Designing a minibinder against a bacterial DUF4822 protein

The target is a bacterial DUF4822 domain-containing protein.

Target sequence: MKLKPIVAAVFALSTMMAFTAQANSTAKVEASAAVAKKLNAYEDIMVDKIWVTTEALDQDKKNVDPTNENVANFFGLAEYYPDGTFKMTTLDGKPKMQGDWSFSDDGKSRSITAKNDKGEVLFTRVVENVTVTPEEYTYRIYPAQDDKTKYFDIVHQVKK

Starting minibinder: QGEPVTEPQMADMQDKLFNAYSDLMDEINKDKEAAKGASERHRRAKAKFMSLLPAYRAALKANQ

In silico complex, binder last:
């Protein structure tokens, strides 16, 4: 999977900012072009919430033990911010991962760019979204990317 | 610069990095909670994560 065009939307805003850099009278336009990234409808569902991993299901829809090595790293809390950044922690709130996020325009994938505490890019990763609703976010992971018949659905609900 | 990789091969590399980094952060958190200095587990987790990066970075460059 490839990174989503949400980055391209940011680049379109950057094009307007480049345009404003070429026109001295556009200091106001720079402030307008620096307006927060416009989220698509699926991304709007994710923000202003704390998502908690509540279960993992295998391809037969059976619950998987949260300590199972294939799913354990996905149990935690996730926050997605309107500025295009994300933060993930353990279930008890310890730091786990951070960086940039986006959904594809059709909401079928999530892309992350993991960054260290200096803001340097470490890697990117894309997952297939299964359910994106105000109450449930579920994505699918594959233990082997060349075998799509075996997977785990990582189910998240909004923390109350 | 390495050979180009397929999309599934790239995704497998990204999955391995995700898991290795998650494991590293778990060890860092354990070390902080115990208020101990660097531990052997942290050193091994960091080495594992760092060992996966060269092939991934080469594959990214080869795919450009």

Every structure and every effect on binding described here is computed, and none has been measured.

1. Problem: How does the starting design, our first incumbent, respond to Q14N in helix 1 and F49M in helix 2? Solution: Computed binding goes down, and the variant is dropped. In the incumbent, Q14 hydrogen bonds to the target's T124 and rests against R125, while F49 touches the target's F123. A shorter amide and a lost ring could each loosen that fit, but the model cannot place the variant reliably, so its contacts are unknown.

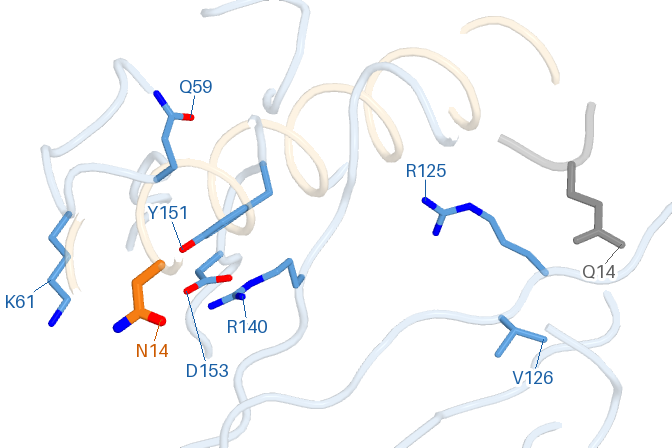
Q14N overlaid on the earlier pose, with target R125, V126 and R140, showing the old side chain in gray, the new in orange and target residues in blue. Each close-up shows one of several predicted models, with close polar atoms joined by dashes; the discussion ignores those that don't recur across predictions.

2. Problem: What happens with N19H and D31N in helix 1, plus A55P in helix 2? Solution: By the model, this variant is less likely to bind, and its position is uncertain. Of the replaced residues, only N19 steadily touches the target, through a hydrogen bond to N73. Histidine may not reproduce that bond, and proline tends to disrupt helices, but neither effect is isolated. The incumbent stays.

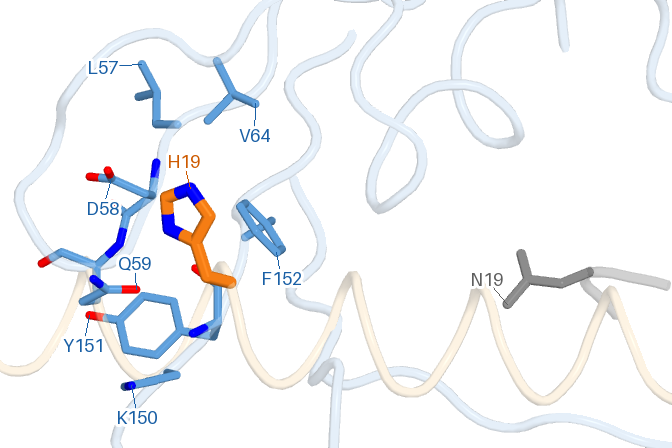
N19H overlaid on the earlier pose, with target L57, D58 and Y151.

3. Problem: What does Q14E do on its own? Solution: Computed binding falls sharply, so the incumbent keeps Q14. Glutamate has nearly the shape of glutamine, but it is charged and cannot donate a hydrogen bond. This suggests that the site beside the target's T124 prefers a neutral amide, even with the positive R125 nearby. No dependable structure emerges to check that idea.

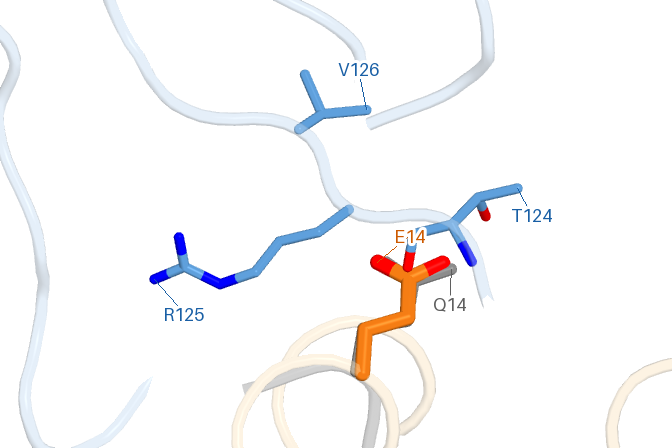
Q14E overlaid on the earlier pose, with target T124, R125 and V126.

4. Problem: How do D15S and L17F, both in helix 1, affect the design? Solution: The pair lowers predicted binding and is set aside. The incumbent's D15 forms a salt bridge with the target's R125 and a hydrogen bond with Q145, while L17 lies against F123. Serine has no charge to offer, and phenylalanine needs more room. Either could matter, and the variant's placement is too uncertain to tell.

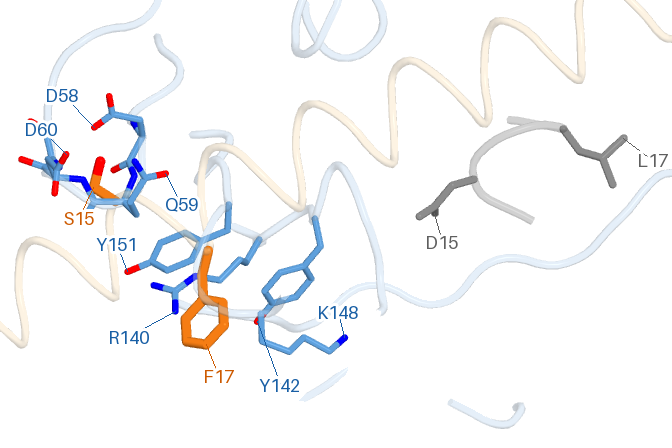
D15S and L17F overlaid on the earlier pose, with target D60, R140 and Y142.

5. Problem: What is the effect of F18M, midway along helix 1? Solution: The model finds the variant far less likely to bind and settles on no clear arrangement. F18 sits among the target's F74, M97, I112, F123 and R125, a largely hydrophobic pocket. Methionine is hydrophobic too, so the loss suggests that the size and flat shape of the ring matter. The incumbent keeps F18.

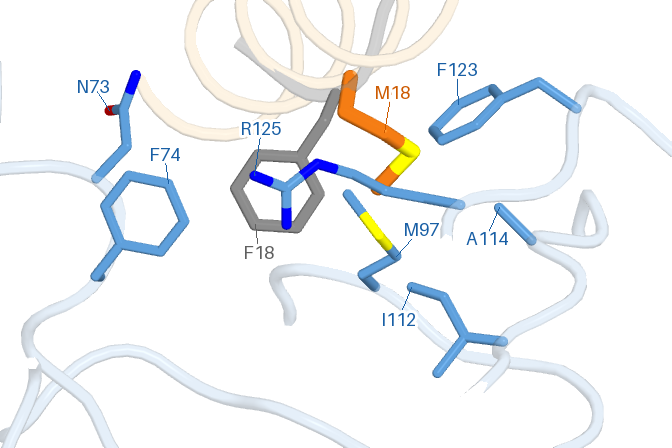
F18M overlaid on the earlier pose, with target F74, M97, I112 and F123.

6. Problem: What follows from M50E in helix 2? Solution: Computed binding goes up, and this variant becomes the incumbent. Neither the methionine nor the glutamate makes lasting contact with the target, so contacts do not explain the gain. A charged residue may simply suit this part of the binder's surface better.

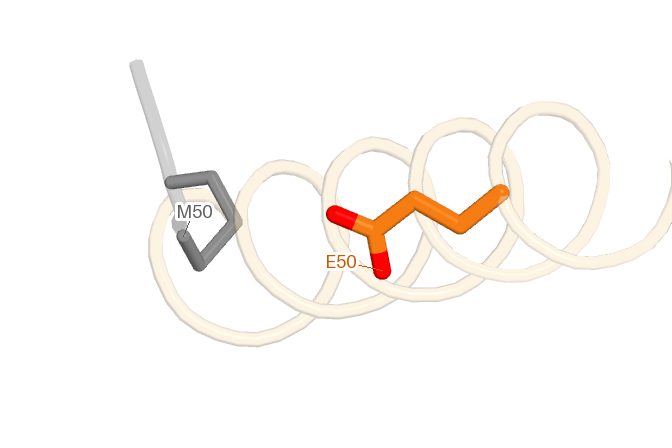
M50E, with the old binder overlaid on the new pose and no target residue near enough to draw.

7. Problem: How does the design fare with A11L, Q14E and N19S in helix 1? Solution: It is much less likely to bind, by the model, and the incumbent stands. The changes replace a small residue beside the target's Q145 and the hydrogen bond partners of its T124 and N73. No reliable complex is predicted. Q14E caused a large drop alone and could account for this one, so we learn little about the other changes.

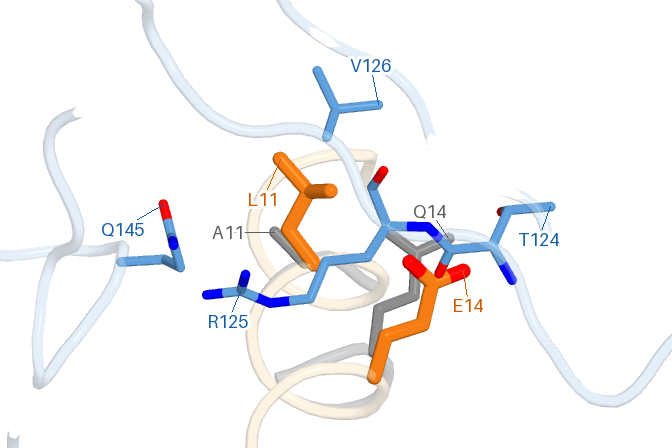
Q14E and A11L overlaid on the earlier pose, with target T124, R125, V126 and Q145.

8. Problem: What about pairing F18M with N29M, farther along helix 1? Solution: Predicted binding drops steeply, and both changes are discarded. In the incumbent, N29 lies against the target's K94 and hydrogen bonds to the backbone of P95, a bond methionine is poorly equipped to make. The variant has no trustworthy placement, and since F18M already costs a great deal alone, the share due to N29M is unknown.

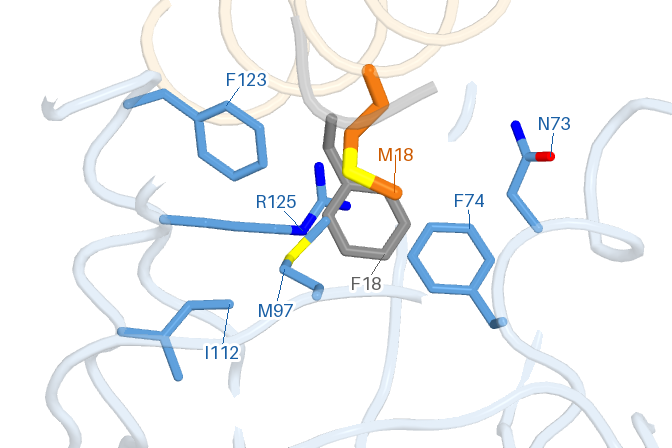
F18M with target F74, M97, I112 and F123.

9. Problem: What do D12N, D15L and F18Q do together in helix 1? Solution: Computed binding goes down, leaving the incumbent in place. This time the new contacts can be read. N12 keeps the hydrogen bond to the backbone of the target's Q145. L15 gives up the salt bridge to R125 and the bond to Q145, and instead leans on the target's F74, R125 and P143. Q18 stays in the pocket and hydrogen bonds to R125, but no longer reaches I112. The binder's D23 also loses its bond to the target's N73. The new contacts apparently do not repay the lost ones, although leucine may partly cover for the missing ring.

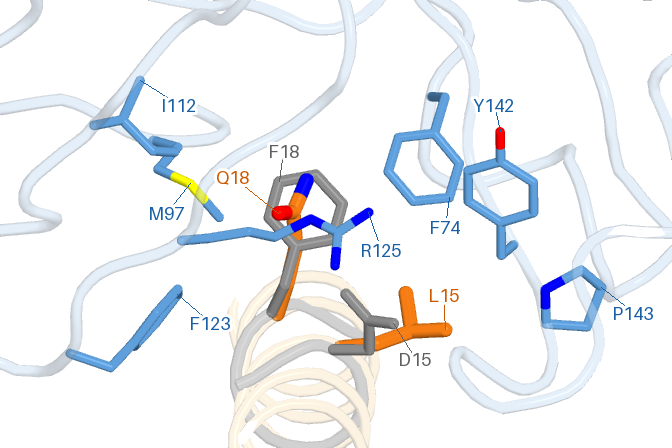
F18Q and D15L with target F74, I112, R125 and P143.

10. Problem: How do Q14G, D15E and F18W play out in helix 1? Solution: The variant is far less likely to bind, by the model, and is not kept. Glycine removes the side chain that bonds to the target's T124, glutamate lengthens the partner of R125, and tryptophan puts a larger ring where F18 meets the pocket. With no convincing structure for the variant, the loss cannot be assigned to any one of them.

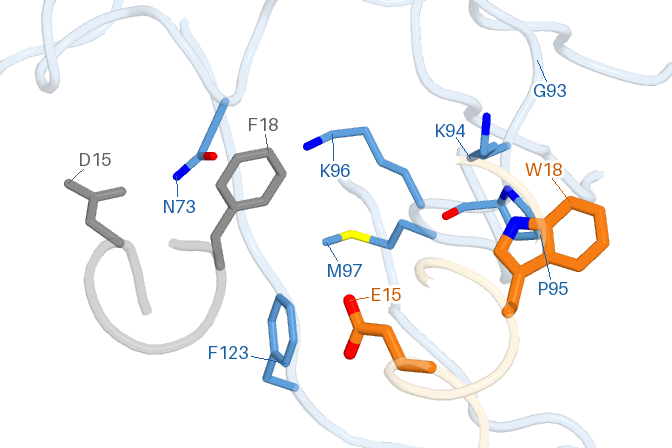
F18W and D15E overlaid on the earlier pose, with target N73, M97 and F123.

11. Problem: What comes of K16R in helix 1 and H42R in helix 2? Solution: Predicted binding rises, and both changes join M50E in the new incumbent. Neither position holds a steady contact with the target, before or after. Arginine is comfortable in helices and may steady the binder, but the contacts offer no explanation, and the two changes are not tested separately.

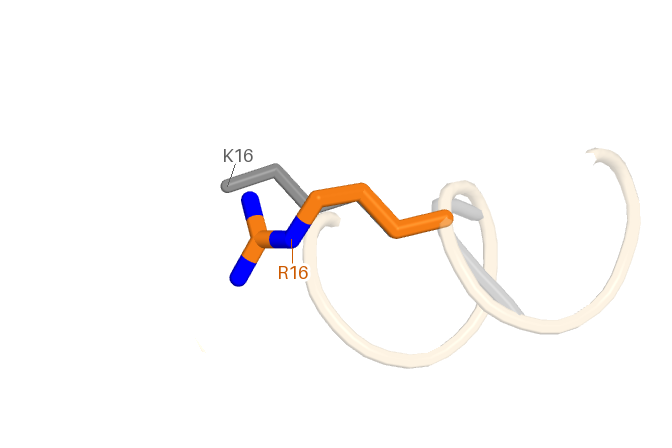
K16R, with no target residue near enough to draw.

12. Problem: What is the result of P8D and I28K, both in helix 1? Solution: Computed binding stays about level, so the incumbent is retained. Like the proline, D8 touches the target's Q145, and it adds a salt bridge to K148 in the same loop. Position 28 has no regular target partner as either residue. The bridge may be worth little, or I28K may be cancelling its benefit.

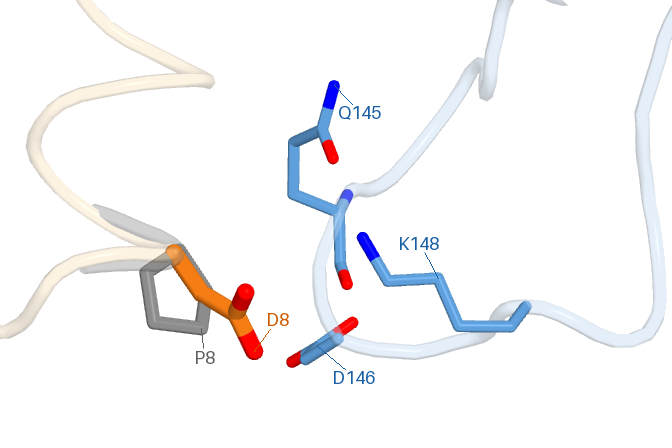
P8D with target Q145, D146 and K148.

13. Problem: And what does P8D do by itself? Solution: The design is about as likely to bind as before, by the model, and the incumbent keeps P8. The salt bridge to the target's K148 appears again, so I28K was evidently not hiding a gain. Salt bridges near the edge of an interface often add little, because water already satisfies both charges.

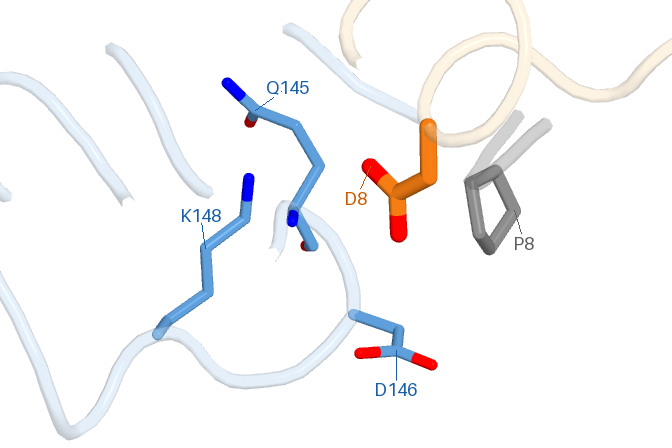
P8D, with the old binder overlaid on the new pose, beside target Q145, D146 and K148.

14. Problem: What if P8D comes with A35G in the loop between the helices and A55E in helix 2? Solution: Computed binding goes up by a wide margin, and all three changes enter the incumbent. D8 again pairs with the target's K148, while positions 35 and 55 remain without steady target contacts. Elsewhere, the binder's Q14 trades its hydrogen bond with the target's T124 for one with the backbone of V126. The binder's E33 gains a salt bridge to the target's K94, though it also comes near the like-charged D92. Since P8D alone is neutral, the gain seems to need A35G, A55E or both. A glycine in the loop might let the nearby E33 settle differently, but no variant isolates that.

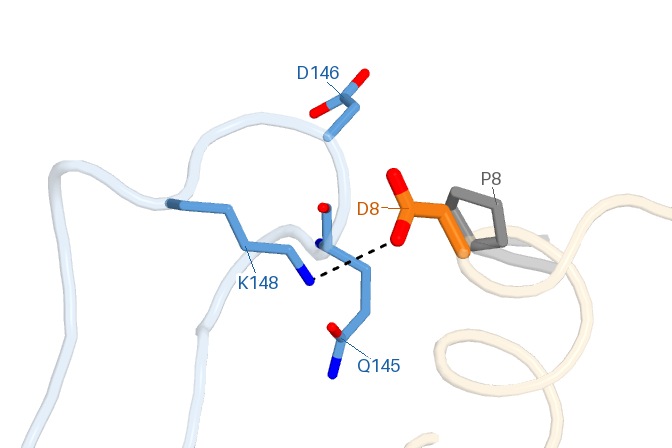
P8D beside target Q145, D146 and K148.

15. Problem: What does E7D do, near the start of helix 1? Solution: Predicted binding is essentially unchanged, and the incumbent keeps E7. The change shortens the side chain while preserving its charge. Neither residue has a stable partner on the target, which fits the lack of effect.

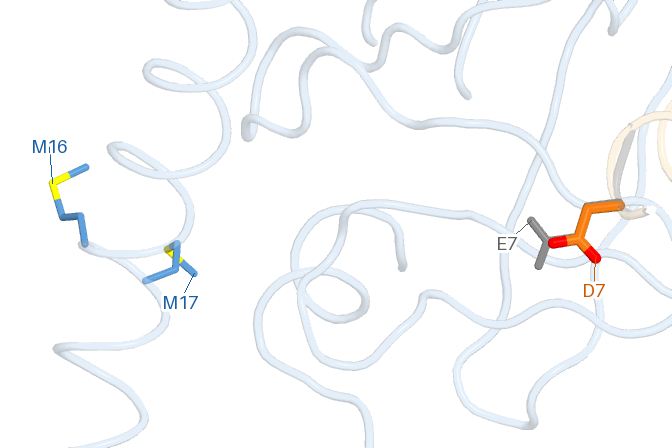
E7D with target M16 and M17.

16. Problem: How does helix 1 respond to D12T, Q14L and L17Y? Solution: Computed binding falls a long way, and the incumbent stays. Its D12 and Q14 hydrogen bond to the target's backbone at Q145 and V126, and its L17 rests on F123. Leucine cannot make the bond that Q14 does, threonine may not stand in for D12, and tyrosine is bulkier than L17. These remain possibilities, because the model cannot position the variant with any assurance.

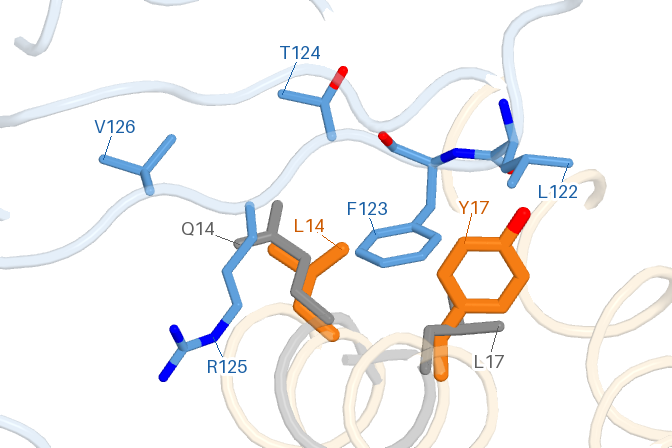
Q14L and L17Y overlaid on the earlier pose, with target F123, T124, R125 and V126.

17. Problem: What happens with Q14R, F18H and N29L along helix 1? Solution: By the model, the variant is much less likely to bind, and it is dropped. Arginine would bring a positive charge near the target's R125, histidine would put a smaller, polar ring in the hydrophobic pocket, and leucine could not keep the bond to the backbone of P95. The predicted complex is too uncertain to separate these effects.

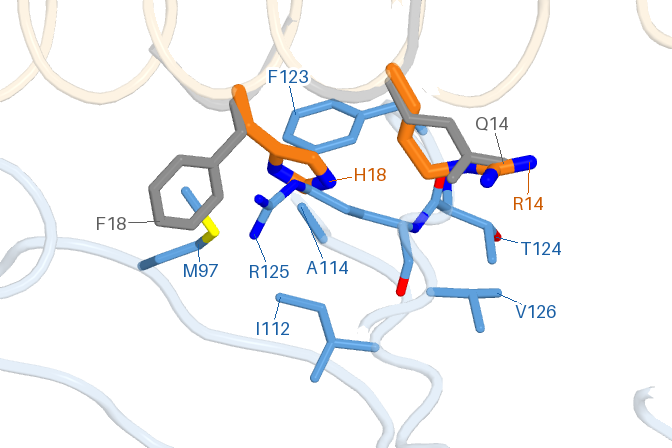
F18H and Q14R overlaid on the earlier pose, with target M97, I112, F123 and R125.

The best design is variant 14, which carries P8D, K16R, A35G, H42R, M50E and A55E. Its interface is predicted with confidence, and the model finds it far more likely to bind than the starting design.

Final minibinder: QGEPVTEDQMADMQDRLFNAYSDLMDEINKDKEAGKGASERRRRAKAKFESLLPEYRAALKANQ

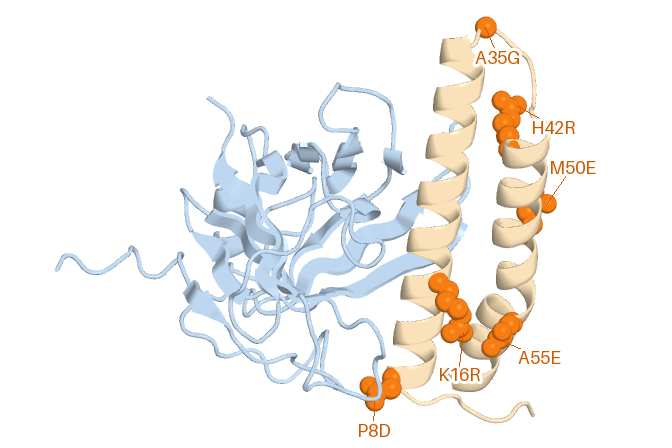
The whole final complex, with the target in pale blue, the binder in pale orange and the side chains that differ from the start as orange spheres.

For this target, the predictions favor a helix with a hydrophobic center and polar contacts on either side. The clearest preferences are phenylalanine at binder position 18, in the pocket formed by the target's F74, M97, I112, F123 and R125, and glutamine at 14, beside the strand from T124 to V126. Every variant that replaces either has lower computed binding, although only F18M and Q14E are tested alone.

Around that center, the modelled interface uses the binder's L17, Y21, F49 and Y56 to cover the target's F123. The binder's acidic D15 and E33 meet the target's R125 and K94, while its polar D12, N19, D23 and N29 hydrogen bond to Q145, N73 and P95. These roles are less certain, since the positions are changed only in groups or not at all. Position 8 accepts proline or aspartate about equally.

The predictions argue against replacing the ring at 18, putting a negative charge at 14, or altering several central contacts at once. They favor keeping that face intact and exploring positions off the interface, such as 16, 35, 42, 50 and 55, which figure in the variants that raise computed binding.